# Mutational analysis of a minibinder against a Brevundimonas ASCH domain-containing protein

## Target and site

The target is an ASCH domain-containing protein from an unclassified Brevundimonas, and the sequence used may represent a single domain. The site spans several strands, the adjoining helices and nearby loops.

Target sequence: MAYIFSIKPEYCAQIFDGLKTVELRRRVSPRISVGSLMLVYETMPTKAITGVAVITSVNAMPLHSLWSVAEREGGILRDAFFSYFDGLEDGFAISIRSATKFPVPVPLSAMMEKYELQAPQSYREIPDHVTAALLRHGQISAGHQHSDPSGGRKSHTGFLRLAAA

Starting minibinder, 67 residues: MEKLSPAELFVHFYQMMANIGSEEKFTPKERELWLMTPSEFAEWVEEQEKKLGKPMTLEELKEYLAQ

Predicted complex (target, then binder):
């Protein structure tokens, strides 16, 4: 099971640096299960899926308790936290692990053209086979398009080009 | 040592394949797992754990791929 989450670039950077291990939401579907994949859609200006993480827990709690978690693990300033949760008494902490950045981001144009995906408003469930395809897109497959044949496995780029026959 | 879930093993596997950089360089075992969906990979992990009689570790995944 996988979900694509819209996350602002500054928070995405903290996720992939290991500084942010909790994602915060006003509402979370009860269908989101521990062990689901989180595909990270990085919002404007990036507008691309930039990586993946694993959801390890989903906990609802009062905002005071949630702030204690968010202060340590959420990568969010206090004013931003209370502004985001304005009008609520409870919120959700989504713990994540194994955050892994894609070598090649999947831009929104590719999401729409190849996978019929739009940027989620908050988050959205992704079919299993689409998730696999997105993960493969995030890697430079075979290096056939922009890869130099000398990319780390060959010592002489010039010779390879001459021998490319 | 912290136990890895099947999803965490999958992400580690994905990272290992990304470090190779080209599908043409994948071994048959790497390609077999690479073609799996996350759910299929989780099922494969469960089958391996039954054969091992214990939870699958990252090291055991690496040993499988090195065969």
């Amino acid at each position: 099971m996988a979900y694509i989450f819209s996350i602002k670039p500054e928070y995405c950077a903290q996720i992939f640096d290991g500084l942010k291990t909790v994602e915060l939401r006003r509402r979370v579907s009860p269908r989101i299960s521990v062990g689901s994949l989180m595909l990270v859609y990085e919002t404007m200006p990036t507008k691309a899926i930039t990586g993946v993480a694993v959801i390890t827990s989903v906990n609802a709690m009062p905002l005071h308790s949630l702030w204690s978690v968010a202060e340590r693990e959420g990568g969010i300033l206090r004013d931003a936290f209370f502004s985001y949760f304005d009008g609520l008494e409870d919120g959700f902490a989504i713990s994540i692990r194994s955050a892994t950045k894609f070598p090649v981001p999947v831009p929104l144009s590719a999401m729409m053209e190849k996978y019929e995906l739009q940027a989620p408003q908050s988050y959205r469930e992704i079919p299993d086979h689409v998730t696999a395809a997105l993960l493969r897109h995030g890697q430079i497959s075979a290096g056939h398009q922009h890869s130099d044949p000398s990319g780390g496995r060959k010592s002489h780029t010039g010779f390879l080009r001459l021998a490319a026959a | 040592m912290e136990k890895l879930s099947p999803a965490e093993l999958f992400v580690h596997f994905y990272q290992m394949m990304a470090n190779i950089g080209s599908e043409e360089k994948f071994t048959p075992k790497e390609r077999e797992l690479w073609l799996m969906t996350p759910s299929e990979f989780a099922e494969w992990v469960e089958e391996q754990e039954k054969k091992l009689g214990k939870p699958m570790t990252l090291e055991e995944l690496k040993e499988y791929l090195a065969q």

All structures and binding effects described here are computed, not measured.

Initially, binder helix 1 lies across target Gly35, Leu37, Val52, Val54 and Leu135. Binder helix 2 meets target Arg136, and the start of helix 3 meets target Asp128. Each step applies script-chosen mutations to the parent sequence, meaning the best design so far, and is judged against it.

## Helix 1 and the flanking loops

Step 1. Should the binder carry p.Glu8Asn and p.His12Asn, its predicted affinity for the target falls sharply. In the parent sequence, helix 1 residues Glu8 and His12 respectively rest on target Val54 and graze target Ser98. The variant yields no reliable pose. Losing the length and charge of Glu8 may matter, but the mutations cannot be separated, and neither is kept.

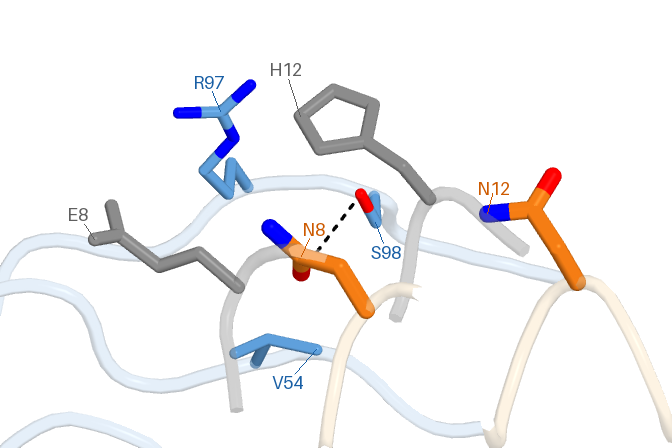
Binder p.Glu8Asn and p.His12Asn near target Val54, Arg97 and Ser98, with old side chains gray, new ones orange and target residues blue. Throughout, dashed lines are the polar contacts of just the one model drawn; the text counts only contacts that most of the models share.

Step 2. Once p.Ala7Ser, p.Tyr14Ile and p.Glu23His are in the sequence, affinity is predicted to be lower. Binder Ser7 keeps the contact with target Val54 and hydrogen-bonds to the backbone of target Gly35. Binder Glu8 gains a hydrogen bond to target Ser98, and loop residue His23 reaches target Ile140. However, binder Ile14 meets target Gln139 in place of Phe102 and Leu135. The lost aromatic packing may outweigh the gains, and the set is dropped.

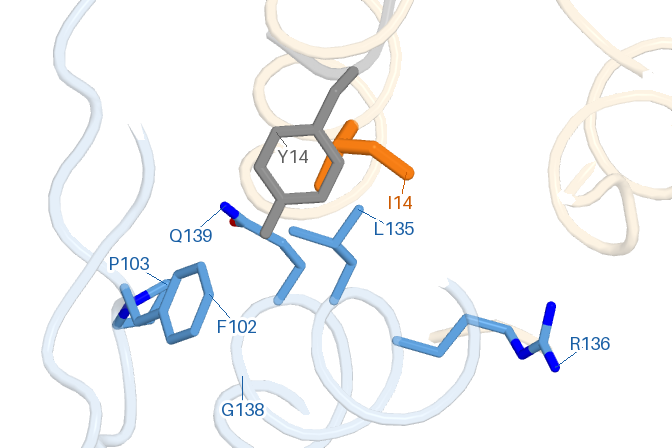
Binder p.Tyr14Ile with target Phe102, Pro103, Leu135, Arg136 and Gln139.

Step 3. The predicted affinity class for p.Val11Thr with p.Lys25Met is severely compromised. Binder Val11 lies against target Val52 and Ser98, whereas loop residue Lys25 only brushes target Arg153. Threonine puts a hydroxyl into a largely nonpolar contact, a plausible cost, although no dependable pose is available to confirm it. Both mutations are discarded.

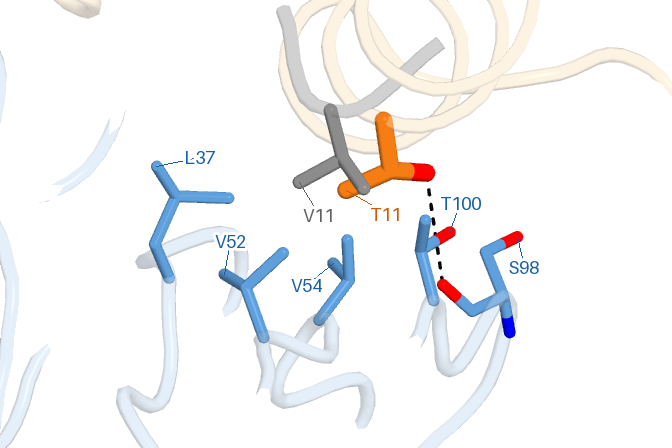
Binder p.Val11Thr with target Leu37, Val52, Val54, Ser98 and Thr100.

Step 4. With p.Glu2Leu, p.Glu8Asn and p.Glu23Asp in place, predicted binding falls steeply. Leucine cannot maintain the salt bridge from binder Glu2 to target Arg97, and position 8 again loses its charge. Binder Glu23 has only a marginal contact, with target Ala142. The complex cannot be placed with confidence, so the cause remains open and the parent sequence stands.

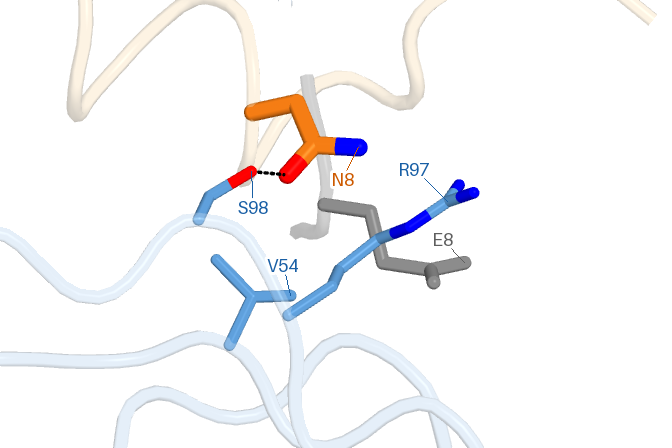
Binder p.Glu8Asn beside target Val54, Arg97 and Ser98.

Step 5. Should the binder carry p.Ser22Gln and p.Glu40Met, its affinity is expected to fall. Binder loop residue 22 loses faint contacts with target Ile140 and Gly143, while Met40 in helix 3 gains a faint one with target Asp128. Such peripheral changes do not explain the decline. Neither is retained.

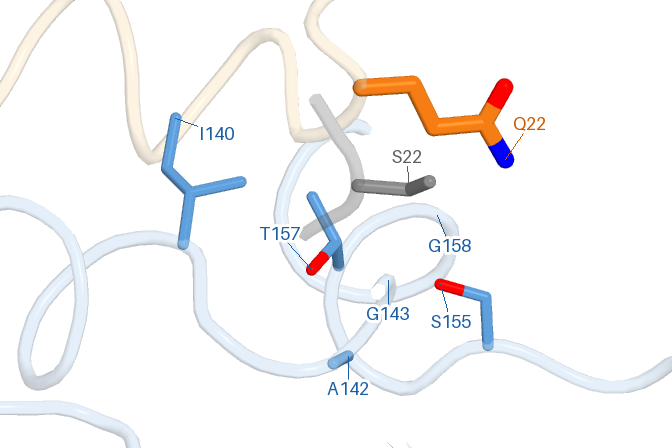
Binder p.Ser22Gln near target Ile140, Ala142 and Gly143.

Step 6. Once p.Tyr14Pro, p.Ser22Ala and p.Glu23Gln are in the sequence, computed affinity is much lower, and no credible pose emerges. Proline removes the ring that meets target Phe102 and Leu135, and it lacks the backbone amide hydrogen that helix 1 uses. It seems a likelier cause than the lightly engaged loop positions. The parent sequence is unchanged.

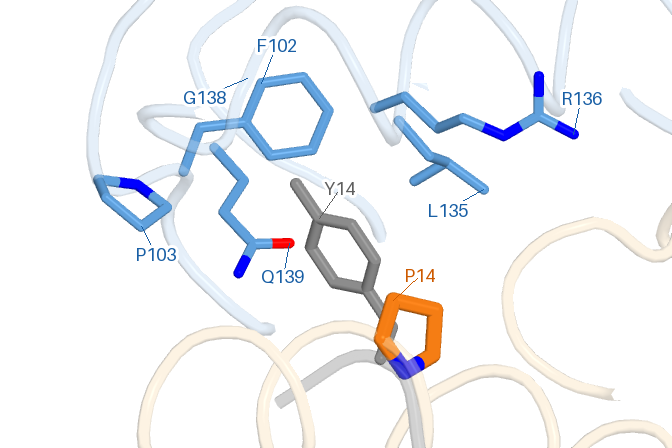
Binder p.Tyr14Pro, laid onto the earlier design's pose, with target Phe102, Leu135 and Arg136.

## The amino-terminal segment

Step 7. The predicted affinity class for p.Ala7Asn is improved. Binder Ala7 simply rests on target Gly35 and Val54. Asparagine hydrogen-bonds to the Gly35 backbone, keeps Val54 and adds Leu37. The pose shifts, bringing binder Tyr14 against target Arg136. The amide probably suits this strand because it offers both a polar partner and more surface for packing. This variant becomes the parent sequence.

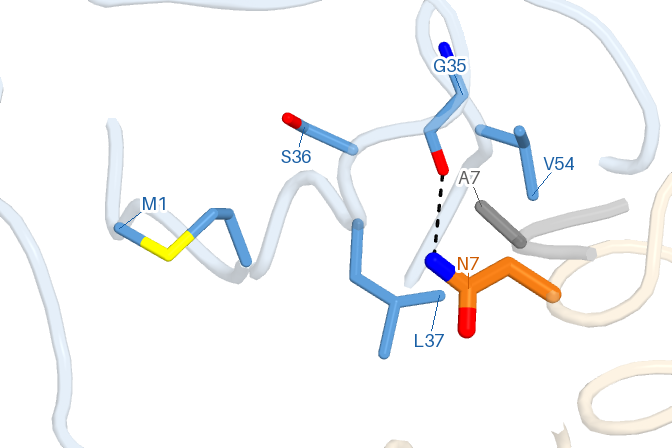
Binder p.Ala7Asn with target Gly35, Ser36, Leu37 and Val54.

Step 8. With p.Glu8Gln, p.Phe10Ile and p.Phe26Trp in place, modelled binding drops markedly and the pose becomes uncertain. In the current parent sequence, Glu8 forms a salt bridge with target Arg97, which neutral glutamine cannot reproduce. Binder Phe10 covers target Leu37 and Leu135, and loop residue Phe26 sits on target Ile140, so reshaping either could also contribute. None is carried forward.

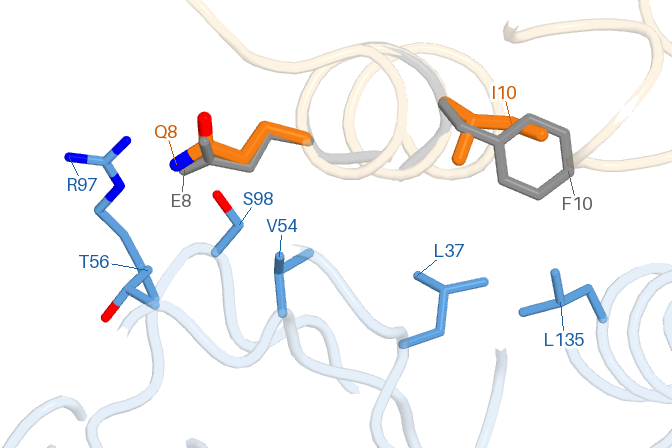
Binder p.Glu8Gln and p.Phe10Ile, laid onto the earlier design's pose, with target Leu37, Val54, Arg97 and Leu135.

Step 9. Should the binder carry p.Lys3Arg and p.Val11Ile, its predicted affinity rises. Binder loop residue 3 progresses from skimming target Arg97 to hydrogen-bonding with it through the binder's main chain. Where binder Val11 meets only target Val52, Ile11 also reaches Leu37, Ala53, Val54 and Thr100. Binder Pro38 loses contact with target Asp128. The extra methylene plausibly fills the nonpolar strand surface better, though its effect is not isolated. Both mutations join the parent sequence.

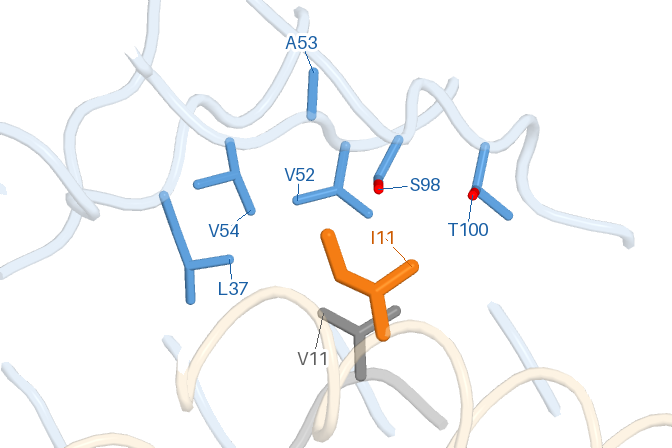
Binder p.Val11Ile with target Leu37, Val52, Ala53, Val54 and Thr100.

## The target's helical face and its surroundings

Step 10. Once p.Ser39Glu is in the sequence, affinity is expected to be far lower. At the start of binder helix 3, Ser39 hydrogen-bonds to target Asp128 through both backbone and side chain. Glutamate instead puts a negative charge beside that aspartate, and repulsion is the likely result. The pose shifts, breaking the hydrogen bond from binder Thr37 to Asp128 and the salt bridge from binder Glu2 to target Arg97. Ser39 stays.

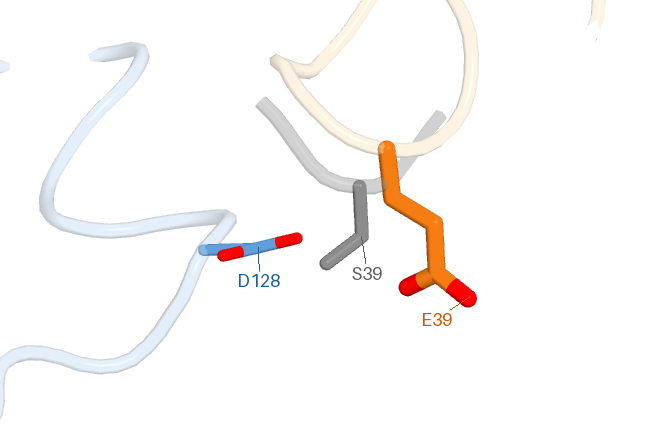
Binder p.Ser39Glu beside target Asp128.

Step 11. The predicted affinity class for p.Tyr14Gly is heavily compromised. Binder Tyr14 lies along target Leu135, Arg136 and Gln139. With glycine, the binder adopts a different pose in which this position merely grazes target Val54 and Ser98. The single mutation suggests that the ring helps seat helix 1, although glycine may also loosen the helix itself. It is not retained.

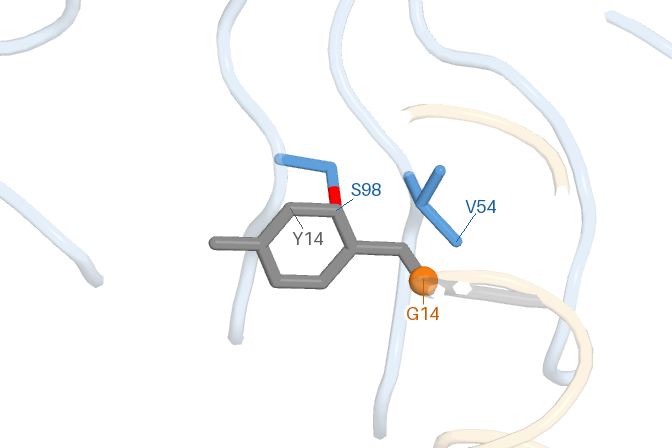
Binder p.Tyr14Gly near target Val54 and Ser98, with the old binder laid onto the new pose.

Step 12. With p.Ile11Val, p.Trp34Tyr and p.Leu35Glu in place, predicted binding falls. Binder position 11 retreats to target Val52 alone. In helix 2, Tyr34 preserves its main-chain hydrogen bond to target Arg136 and its packing on Arg136 and Ile140, but loses Gln139. Binder position 35 remains marginal, and Asn7 regains target Val54. Reduced coverage at positions 11 and 34 may explain the decline, and the set is dropped.

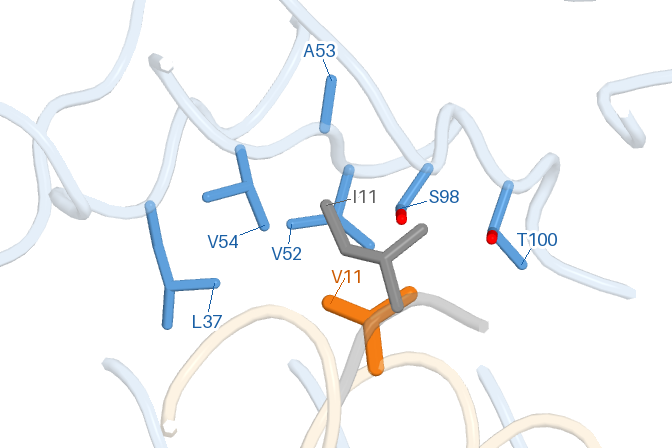
Binder p.Ile11Val with target Leu37, Val52, Ala53, Val54 and Thr100.

Step 13. Should the binder carry p.His12Leu and p.Trp34Asp, its computed affinity falls substantially. Binder Leu12 finds target Leu162, and Asp34 forms a salt bridge with target Arg136, but the indole's packing on Arg136, Gln139 and Ile140 disappears. In the shifted pose, binder Ile11 leaves target Ala53 and Val54, and binder Thr37 leaves target Ala132. The charge pair and scattered new contacts apparently cannot offset these losses. The parent sequence stands.

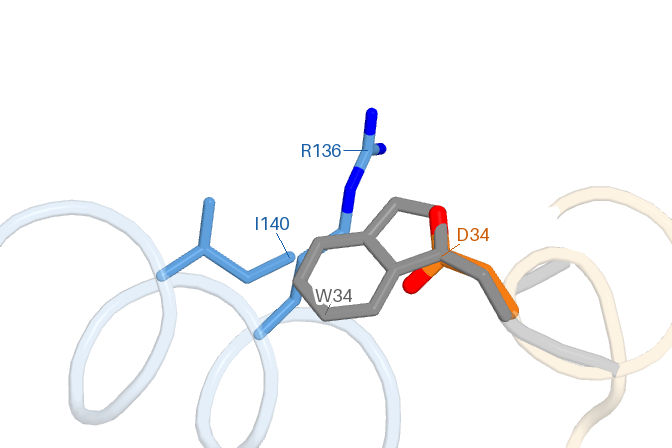
Binder p.Trp34Asp with target Arg136 and Ile140, with the old binder laid onto the new pose.

Step 14. Once p.Phe10Tyr, p.Tyr14Phe and p.Asn19Lys are in the sequence, affinity is predicted to be much higher. Binder Tyr10 contacts target Leu37 as well as Leu135. Binder Phe14 keeps target Leu135, Arg136 and Gln139, so these contacts do not need the hydroxyl. Position 19 has no persistent partner before or after. The pose shifts and binder Pro38 returns to target Asp128. Better seating of the rings is plausible, but the modest contact changes do not fully explain so large a gain. All three mutations enter the parent sequence.

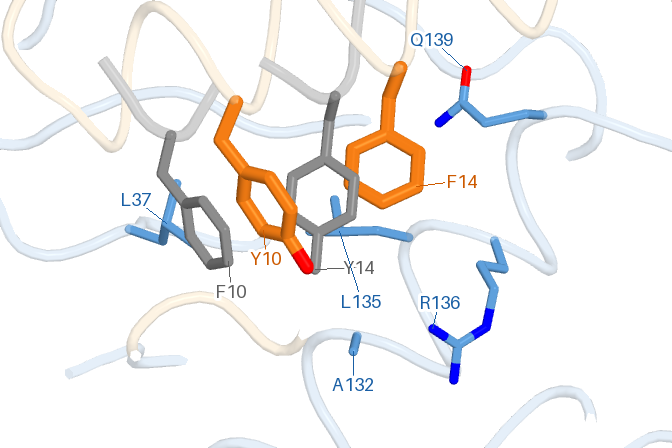
Binder p.Tyr14Phe and p.Phe10Tyr with target Leu37, Ala132, Leu135, Arg136 and Gln139.

## Helix 1 against the strands

Step 15. The predicted affinity class for p.Glu8Lys is severely compromised. Binder Glu8 now lies against target Val54, hydrogen-bonds to Ser98 and pairs with Arg97. Reversing its charge leaves no trustworthy pose, probably because attraction to the arginine becomes repulsion. Glu8 is kept.

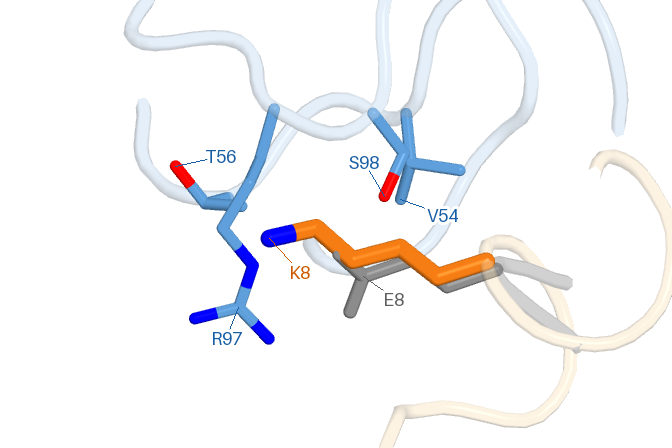
Binder p.Glu8Lys, laid onto the earlier design's pose, with target Val54, Thr56, Arg97 and Ser98.

Step 16. With p.Asn7Leu, p.Glu8Met and p.Ile11Val in place, modelled binding falls sharply. Binder Leu7 retains target Leu37 but loses the hydrogen bond to Gly35. Binder Met8 touches target Val54 and Arg97 without the salt bridge or the Ser98 hydrogen bond, and Val11 covers less of the strands. As the pose shifts, binder Arg3 loses its hydrogen bond to target Arg97, while binder Leu35 gains one to target Arg136. Nonpolar packing seems a poor substitute for the polar contacts, and all three mutations are discarded.

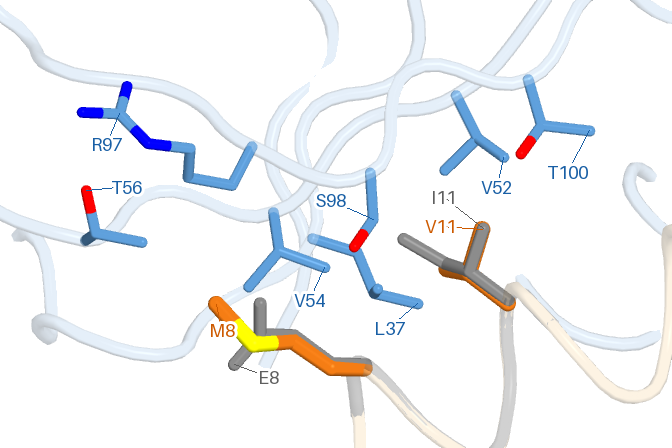
Binder p.Ile11Val and p.Glu8Met near target Val52, Val54, Arg97 and Ser98, with the old binder laid onto the new pose.

Step 17. Should the binder carry p.Glu8Asp and p.Glu40Pro, its affinity is expected to fall steeply. No reliable pose is obtained. Aspartate keeps the charge but may be too short to reach target Arg97 and Ser98. Binder position 40 has no steady target partner, yet proline could disturb helix 3, so the cause is unresolved. Neither mutation is kept.

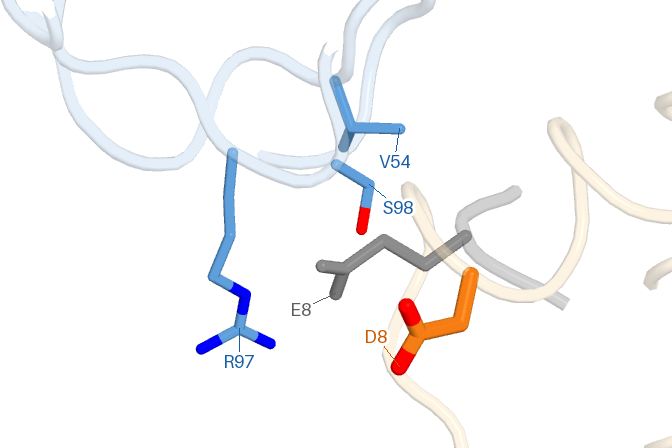
Binder p.Glu8Asp, laid onto the earlier design's pose, with target Val54, Arg97 and Ser98.

## The complete interface

The best design is that of step 14, carrying p.Lys3Arg, p.Ala7Asn, p.Phe10Tyr, p.Val11Ile, p.Tyr14Phe and p.Asn19Lys. It is predicted to bind far better than the starting design, and its interface is modelled with confidence.

Final sequence: MERLSPNELYIHFFQMMAKIGSEEKFTPKERELWLMTPSEFAEWVEEQEKKLGKPMTLEELKEYLAQ

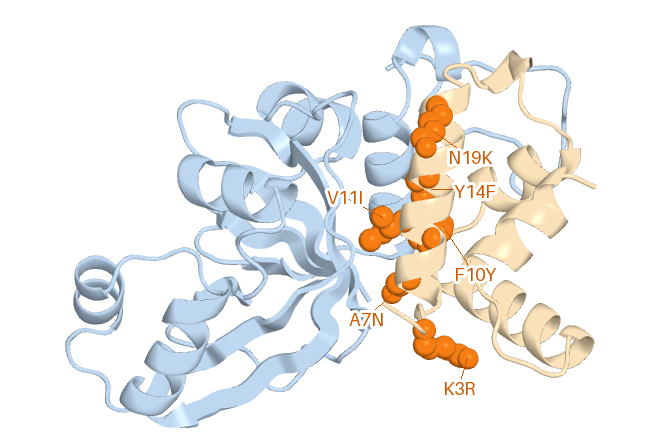
The final complex, with the target pale blue, the binder pale orange and side chains that differ from the start as orange spheres.

## What the target asks of a binder

Against the target's strands, the predictions favor isoleucine at binder position 11 to cover the nonpolar patch around target Val52. They place polar residues at its edge: asparagine at 7 for the backbone of target Gly35, and glutamate at 8 for target Arg97 and Ser98. Every variant replacing Glu8 fares much worse, although only lysine is tested alone.

Toward the target's helices, the predictions favor aromatic side chains at binder positions 10, 14 and 34, here tyrosine, phenylalanine and tryptophan, which together cover target Leu37, Leu135, Arg136, Gln139 and Ile140. Binder Thr37 and Ser39 supply small hydrogen-bond donors for target Asp128, with Pro38 packing between them.

The predictions disfavor negative charge beside target Asp128, positive charge at binder position 8 and glycine at 14. On the less direct evidence of combined mutations, they also argue against proline at 14, smaller side chains at 11 and exchanging the ring at 34 for a salt bridge.